Interviewer: The target is a cyanobacterial RelE family toxin from a type II toxin-antitoxin system, possibly just one domain, and the binder is a nanobody, numbered sequentially along its chain.

Target: MTYTLQIPKTVQKQLQKISEPFHGQIIENLQQLKNDPRFGNAIKLKGSEGYRLRVGNYRILYDINDTEETITLRRIAHRREVYRSP

Starting nanobody: DVQLQASGGGSVQAGGSLRLSCVASQNNISDFYMGWYRQVPGSQRERVALIIDTTKMFAGSVEGRFTISRDNAKNSIYLQMNNLKPEDSAVYYCRALYGRDYWGQGTQVTVSS

Predicted structure:
């Protein structure tokens, strides 16, 4: 049983700007999230909603809805940029 | 090992249409990530159209003119290219990420004015 991955337009644009090899690495980690949305590198955020996954110098912010079995991406950004807002 | 076979290229007049096909040799390789890229000589490959899970994404230059689809029963993806422009002329490559990065051989698309 796997979760459905939702990628909003703003995140699509963020992902499209990322060059290889990081684009491919991010994609592989997104596939893993579908199988286990809380796998080893994921951290539940304090003070804000959602989770953070580290992929090299990039961070993936996302929400989990266990009832609908969906993962919704909120942001994919370089680590320097992601710390400006949750 | 995974093999990707791209086909369907050719020559058309501006405003015409072509449909590209990419068949993968292993089942389920198209379940998560597949896409189309293109390259003109002297340039880097650019992302044209992607499917990630159920989400389809397009380069701005082709949005509204190209569509991408998946047929999991045939282990294939397709790129329908409508209202082609000379700027769309390139070698088109399909790609899959399945534990490794897999690329098909290119198929040439040539659009004449």
């Amino acid at each position: 049983m796997t979760y459905t991955l939702q990628i909003p337009k703003t995140v699509q644009k963020q992902l499209q700007k990322i060059s290889e090899p990081f684009h491919g690495q991010i994609i592989e980690n997104l596939q893993q999230l579908k199988n286990d949305p809380r796998f080893g590198n994921a951290i539940k955020l304090k003070g804000s909603e959602g989770y953070r996954l580290r992929v090299g110098n990039y961070r993936i912010l996302y929400d989990i809805n266990d009832t609908e079995e969906t993962i919704t991406l909120r942001r994919i950004a370089h680590r320097r940029e992601v710390y400006r807002s949750p | 090992d995974v093999q990707l076979q791209a086909s369907g290229g050719g020559s058309v007049q501006a405003g015409g249409s072509l449909r590209l096909s990419c068949v993968a040799s292993q089942n389920n390789i198209s379940d998560f990530y597949m896409g189309w890229y293109r390259q003109v000589p002297g340039s880097q490959r650019e992302r044209v159209a992607l499917i990630i899970d159920t989400t389809k994404m397009f380069a701005g230059s082709v949005e509204g003119r190209f569509t991408i689809s998946r047929d999991n029963a045939k282990n294939s993806i397709y790129l329908q290219m409508n209202n082609l422009k000379p700027e769309d002329s390139a070698v088109y490559y399909c790609r899959a990420l399945y534990g490794r990065d897999y690329w098909g051989q290119g198929t040439q698309v040539t659009v004449s004015s």

How does it sit?

Designer: All structures and binding effects here are computed predictions, with no experimental measurement behind them. In CDR1, Phe32 lies against the target's strand residue Leu5 and helix residues Ile27, Leu30, Gln31 and Lys34, while Tyr33 hydrogen-bonds to target His23. In CDR2, Ile52 touches target Ile7 and Ile27, and Asp53 bonds to the Leu5 backbone and pairs with Lys34. The binder's Arg47 and Arg95 form salt bridges with target Glu20.

Interviewer: What does F32I do in CDR1?

Designer: Its predicted effect is negative, so the starting design remains the parent, the best so far, on which each step builds. The ring covered a broad patch, whereas isoleucine only grazes target Gln31. Binder Tyr33 also loses its bond to target His23. This pose seems to need the larger side chain.

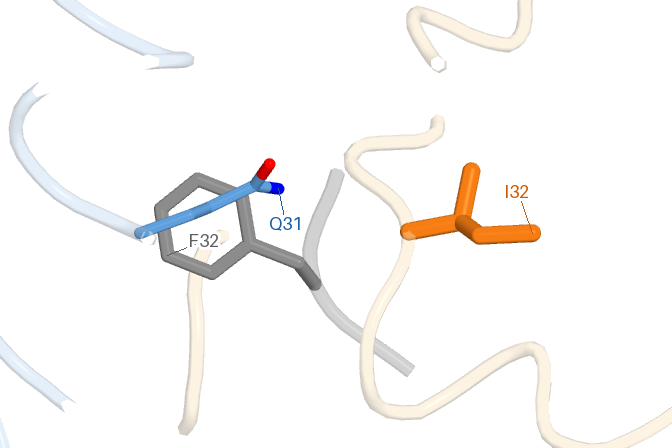
F32I near target Gln31, with the old binder laid onto the new pose, the old side chain gray, the new one orange and the target blue. Only one of the repeated predictions is pictured each time, with dashes for its possible hydrogen bonds; the text goes by what most predictions agree on, which may be fewer bonds.

Interviewer: And next door, Y33I?

Designer: The predicted effect is positive, and this becomes the parent. Tyrosine touched target Ile27 and bonded to His23. Isoleucine rests on Ile27, Leu30 and Gln31, with a backbone hydrogen bond to Gln31. The pose shifts: binder Phe32 leaves target Leu5, Ile27 and Leu30, Asp31 reaches target Thr2, and Arg47 bonds to target His23. A compact hydrophobic residue probably suits this helix face.

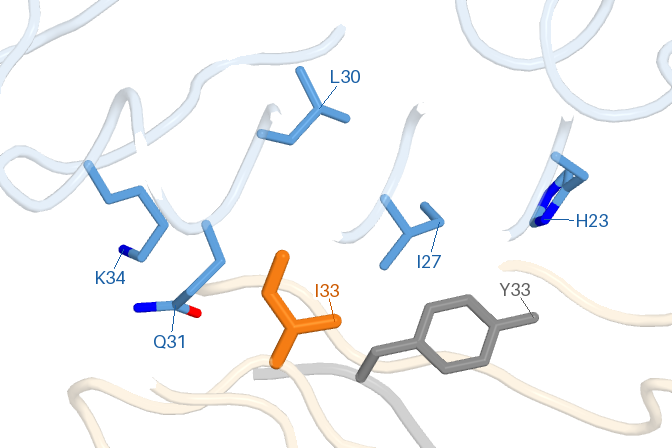
Y33I with target His23, Ile27, Leu30, Gln31 and Lys34.

Interviewer: What about I33T at the same site?

Designer: That has a negative predicted effect. Threonine keeps target Ile27 and hydrogen-bonds to Gln31, but gives up the packing against Leu30 and Gln31. Binder Asp31 also leaves target Thr2. A hydroxyl apparently cannot make up for the lost nonpolar surface.

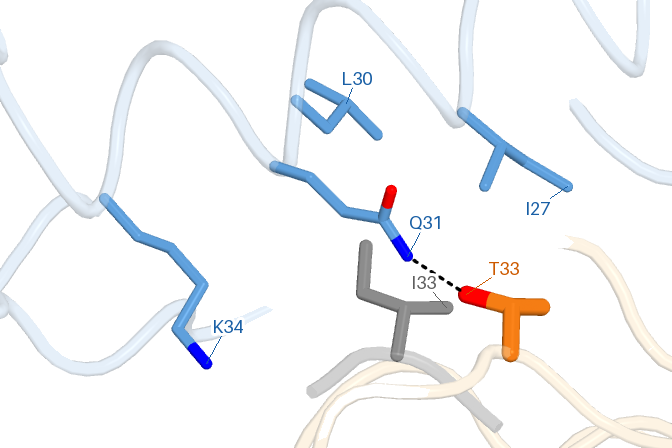
I33T beside target Ile27, Leu30, Gln31 and Lys34.

Interviewer: How does I52L fare in CDR2?

Designer: The predicted effect is strongly negative. Leucine retains isoleucine's contacts with target Leu5 and Ile7 and adds Ile27, so local packing doesn't explain it. Elsewhere, binder Ile33 loses target Leu30 and Asp31 loses target Thr2. The different branching may unsettle CDR1.

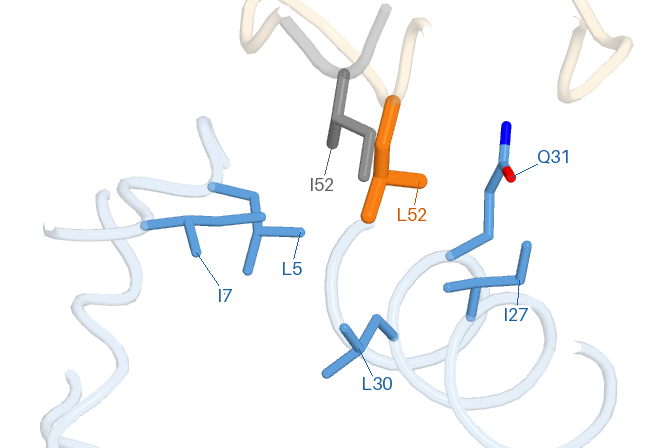
I52L among target Leu5, Ile7, Ile27, Leu30 and Gln31.

Interviewer: Back in CDR1, what happens with D31E?

Designer: The prediction is essentially unchanged, and the parent stays. Glutamate drops aspartate's hydrogen bond to target Thr2, but still touches it and keeps the backbone bond to target Gln31. The Thr2 bond looks dispensable.

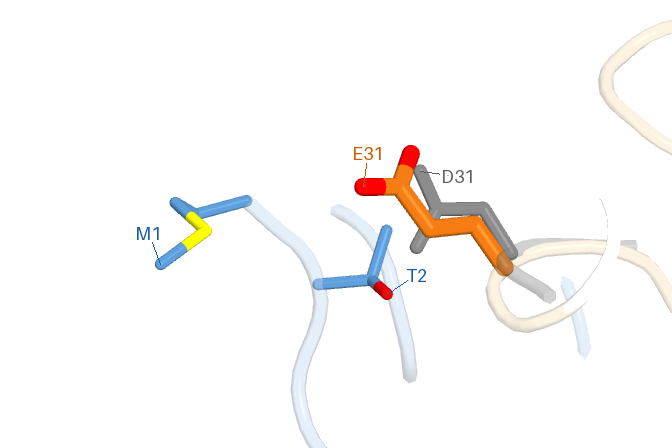
D31E next to target Met1 and Thr2.

Interviewer: And the same swap in CDR2, D53E?

Designer: Here the predicted effect is large and negative. Glutamate still touches target Thr4 and pairs with Lys34, but it merely leans on Leu5, where aspartate bonded to the backbone. Binder Thr55 also loses target Ile7. Charge alone seems insufficient, and the shorter acid probably has the reach to serve both strand and lysine.

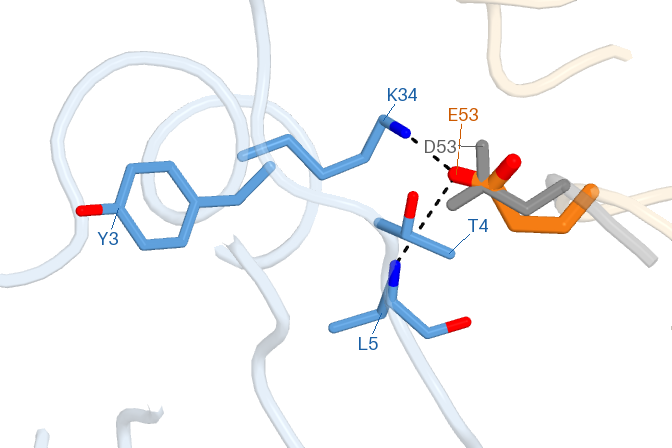
D53E with target Tyr3, Thr4, Leu5 and Lys34.

Interviewer: What comes of I33E in CDR1?

Designer: A strongly negative predicted effect. Of isoleucine's contacts, only target Ile27 survives. The packing on Leu30 and Gln31 goes, along with the backbone bond. Placing a charge against this largely nonpolar patch is likely to be costly.

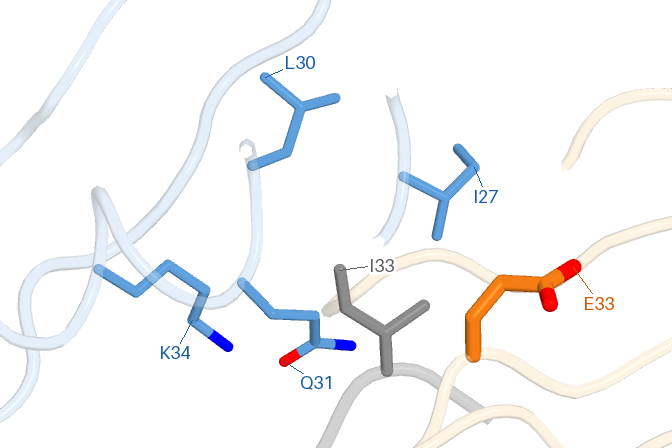
I33E facing target Ile27, Leu30, Gln31 and Lys34.

Interviewer: Moving to CDR3, what about L97F?

Designer: It is positive in the prediction and is carried forward. Phenylalanine touches the same target residues as leucine, Ile27, Glu28 and Gln31, and binder Ile33 now also reaches target Lys34. The flat ring may cover the helix more fully, though the contacts alone don't establish that.

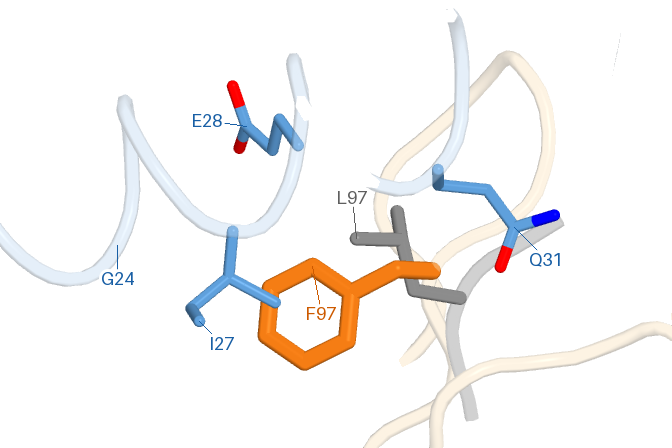
L97F against target Gly24, Ile27, Glu28 and Gln31.

Interviewer: What does D31N do in CDR1?

Designer: The predicted effect is neutral, so aspartate stays. Asparagine preserves both the contacts with target Thr2 and the backbone bond to target Gln31. The negative charge appears unnecessary here.

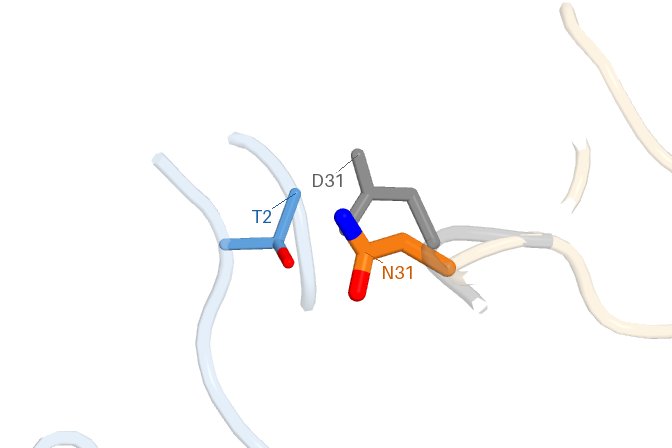
D31N beside target Thr2.

Interviewer: And Y98E in CDR3?

Designer: There is no appreciable predicted change, and the swap isn't kept. Tyrosine and glutamate both just brush target Gln31, which may be why such different chemistry matters so little.

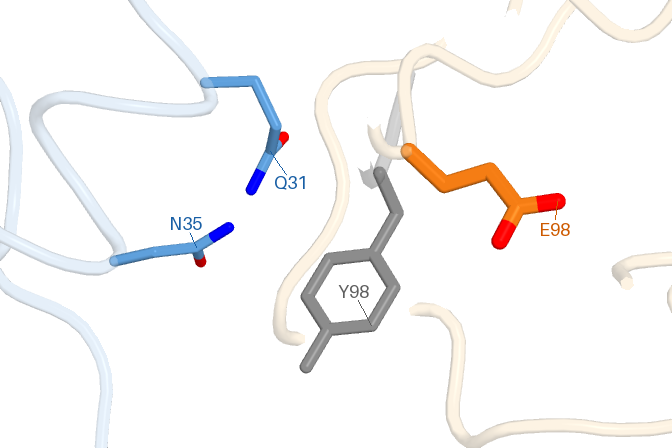
Y98E near target Gln31 and Asn35.

Interviewer: How does D31N/F32I/D101S fare, across CDR1 and CDR3?

Designer: Together they have a positive predicted effect, and all three enter the parent. Binder Asp101 sat close to target Glu28, acid against acid. Serine removes that repulsion and hydrogen-bonds to Glu28 through both side chain and backbone. Asn31 still touches target Thr2, without the hydrogen bond, and position 32 only skims target Gln31 before and after. Serine is a plausible source of the gain, but no step isolates it.

Interviewer: Wasn't F32I negative earlier?

Designer: Yes, when Phe32 covered the hydrophobic patch. Since the pose shifted, the ring has had little contact left to lose.

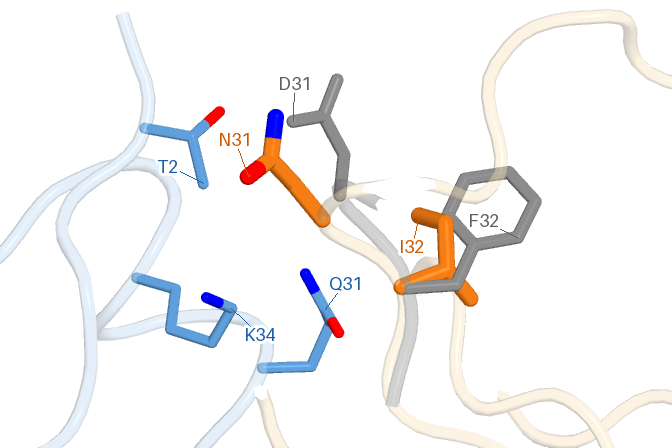
D31N/F32I with target Thr2, Gln31 and Lys34.

Interviewer: What about L50P/F97W/R100N, in CDR2 and CDR3?

Designer: The predicted effect is sharply negative. Proline loses leucine's contact with target Ile27 and barely reaches His23. Tryptophan keeps Ile27 and Glu28, adding Gln31 and a bond to the target's Gly24 backbone. Position 100 stays marginal. Meanwhile, binder Arg95 loses the salt bridge it had formed with target Glu28, and Ser101 loses its bonds there. Proline may distort the backbone, or tryptophan may displace CDR3, but their effects can't be separated.

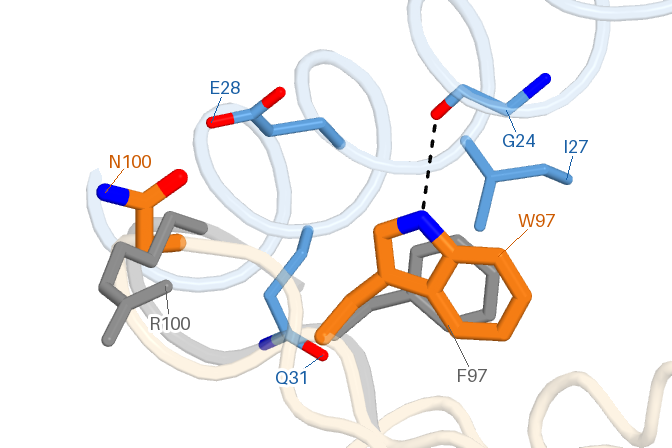
F97W/R100N with target Gly24, Ile27, Glu28 and Gln31.

Interviewer: What does I33F give in CDR1?

Designer: Its predicted effect is negative. The ring keeps all of isoleucine's contacts and adds target Leu5, but binder Ile52 loses Leu5, Leu50 loses target Ile27, and Arg47 loses its bond to target His23. The extra bulk may crowd out its neighbours, which would fit isoleucine also outperforming tyrosine.

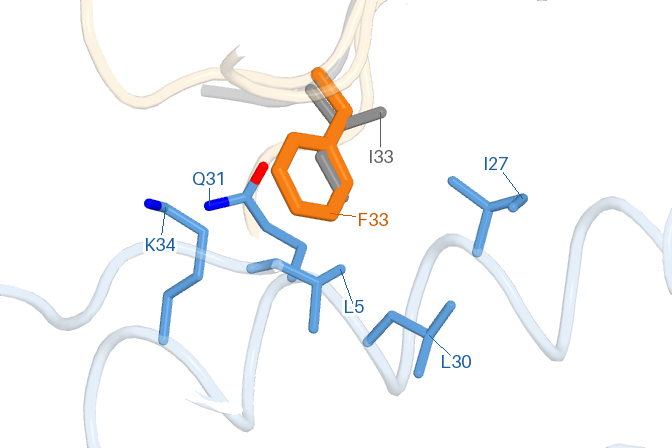
I33F among target Leu5, Ile27, Leu30, Gln31 and Lys34.

Interviewer: And I52M in CDR2?

Designer: The prediction comes out about level, so isoleucine remains. Methionine holds target Ile7 and lets go of Leu5. Its flexible chain may adapt where leucine could not, although leucine was placed in an earlier parent.

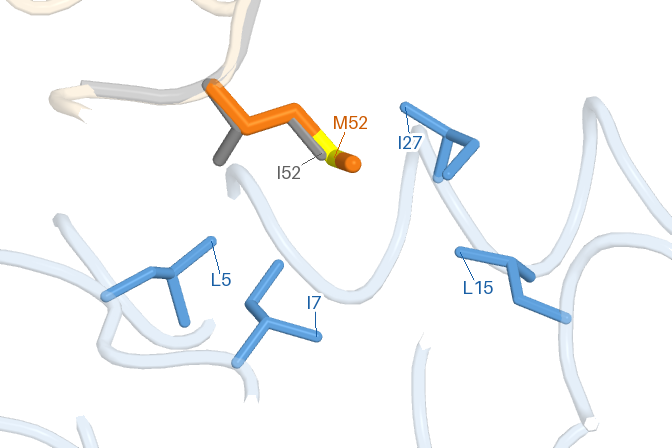
I52M with target Leu5, Ile7, Leu15 and Ile27.

Interviewer: How about I32V in CDR1?

Designer: A neutral predicted effect leaves the parent as it is. Valine, like isoleucine, hardly meets target Gln31, consistent with this position now being peripheral.

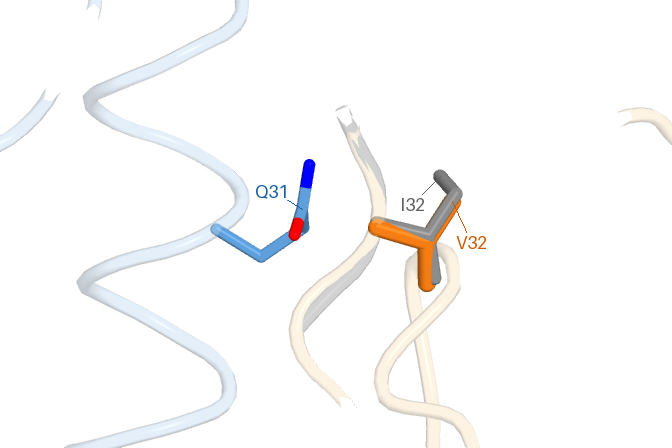
I32V near target Gln31.

Interviewer: And F58S, beside the binder's Met57?

Designer: It makes little predicted difference and is not retained. Both residues hydrogen-bond to target Gln16 through their own backbone, which apparently doesn't need the ring.

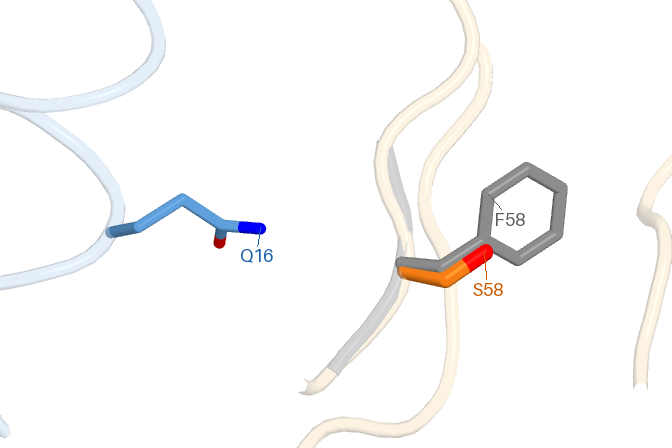
F58S beside target Gln16.

Interviewer: Which design is best overall?

Designer: The one carrying D31N/F32I/Y33I/L97F/D101S. Its predicted effect relative to the start is strongly positive, and its interface is modelled with confidence.

Final nanobody: DVQLQASGGGSVQAGGSLRLSCVASQNNISNIIMGWYRQVPGSQRERVALIIDTTKMFAGSVEGRFTISRDNAKNSIYLQMNNLKPEDSAVYYCRAFYGRSYWGQGTQVTVSS

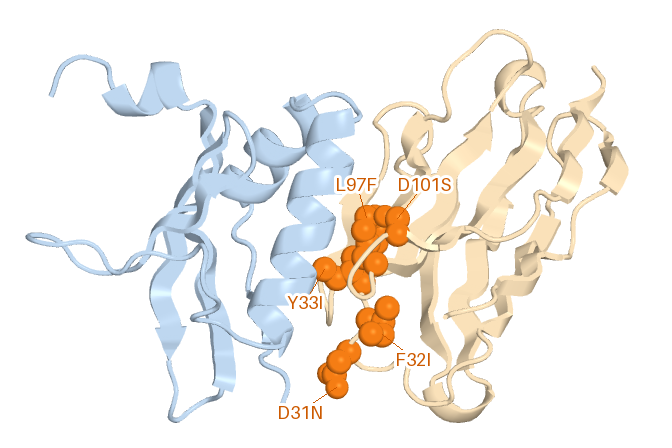
The whole final complex, with the target pale blue, the binder pale orange and the side chains that differ from the start as orange spheres.

Interviewer: So what does this target want from a binder?

Designer: The predictions favor nonpolar side chains of well-matched size on the target helix around Ile27. At binder position 33, isoleucine covers Ile27, Leu30, Gln31 and Lys34, with Phe97 and Leu50 also resting on Ile27. At 52, isoleucine meets target Leu5 and Ile7, and methionine is tolerated.

Around that core, they favor the short acid Asp53, linking the target's Leu5 backbone and Lys34. Target Glu28 is met by the positive Arg95 and the small, polar Ser101, though neither was examined alone. Binder positions 31, 32, 58 and 98 accept some variation in the shifted pose.

They disfavor polar, acidic or aromatic residues at 33, leucine at 52, the longer acid at 53, and L50P/F97W/R100N as a group. An acid facing target Glu28 is probably best avoided too.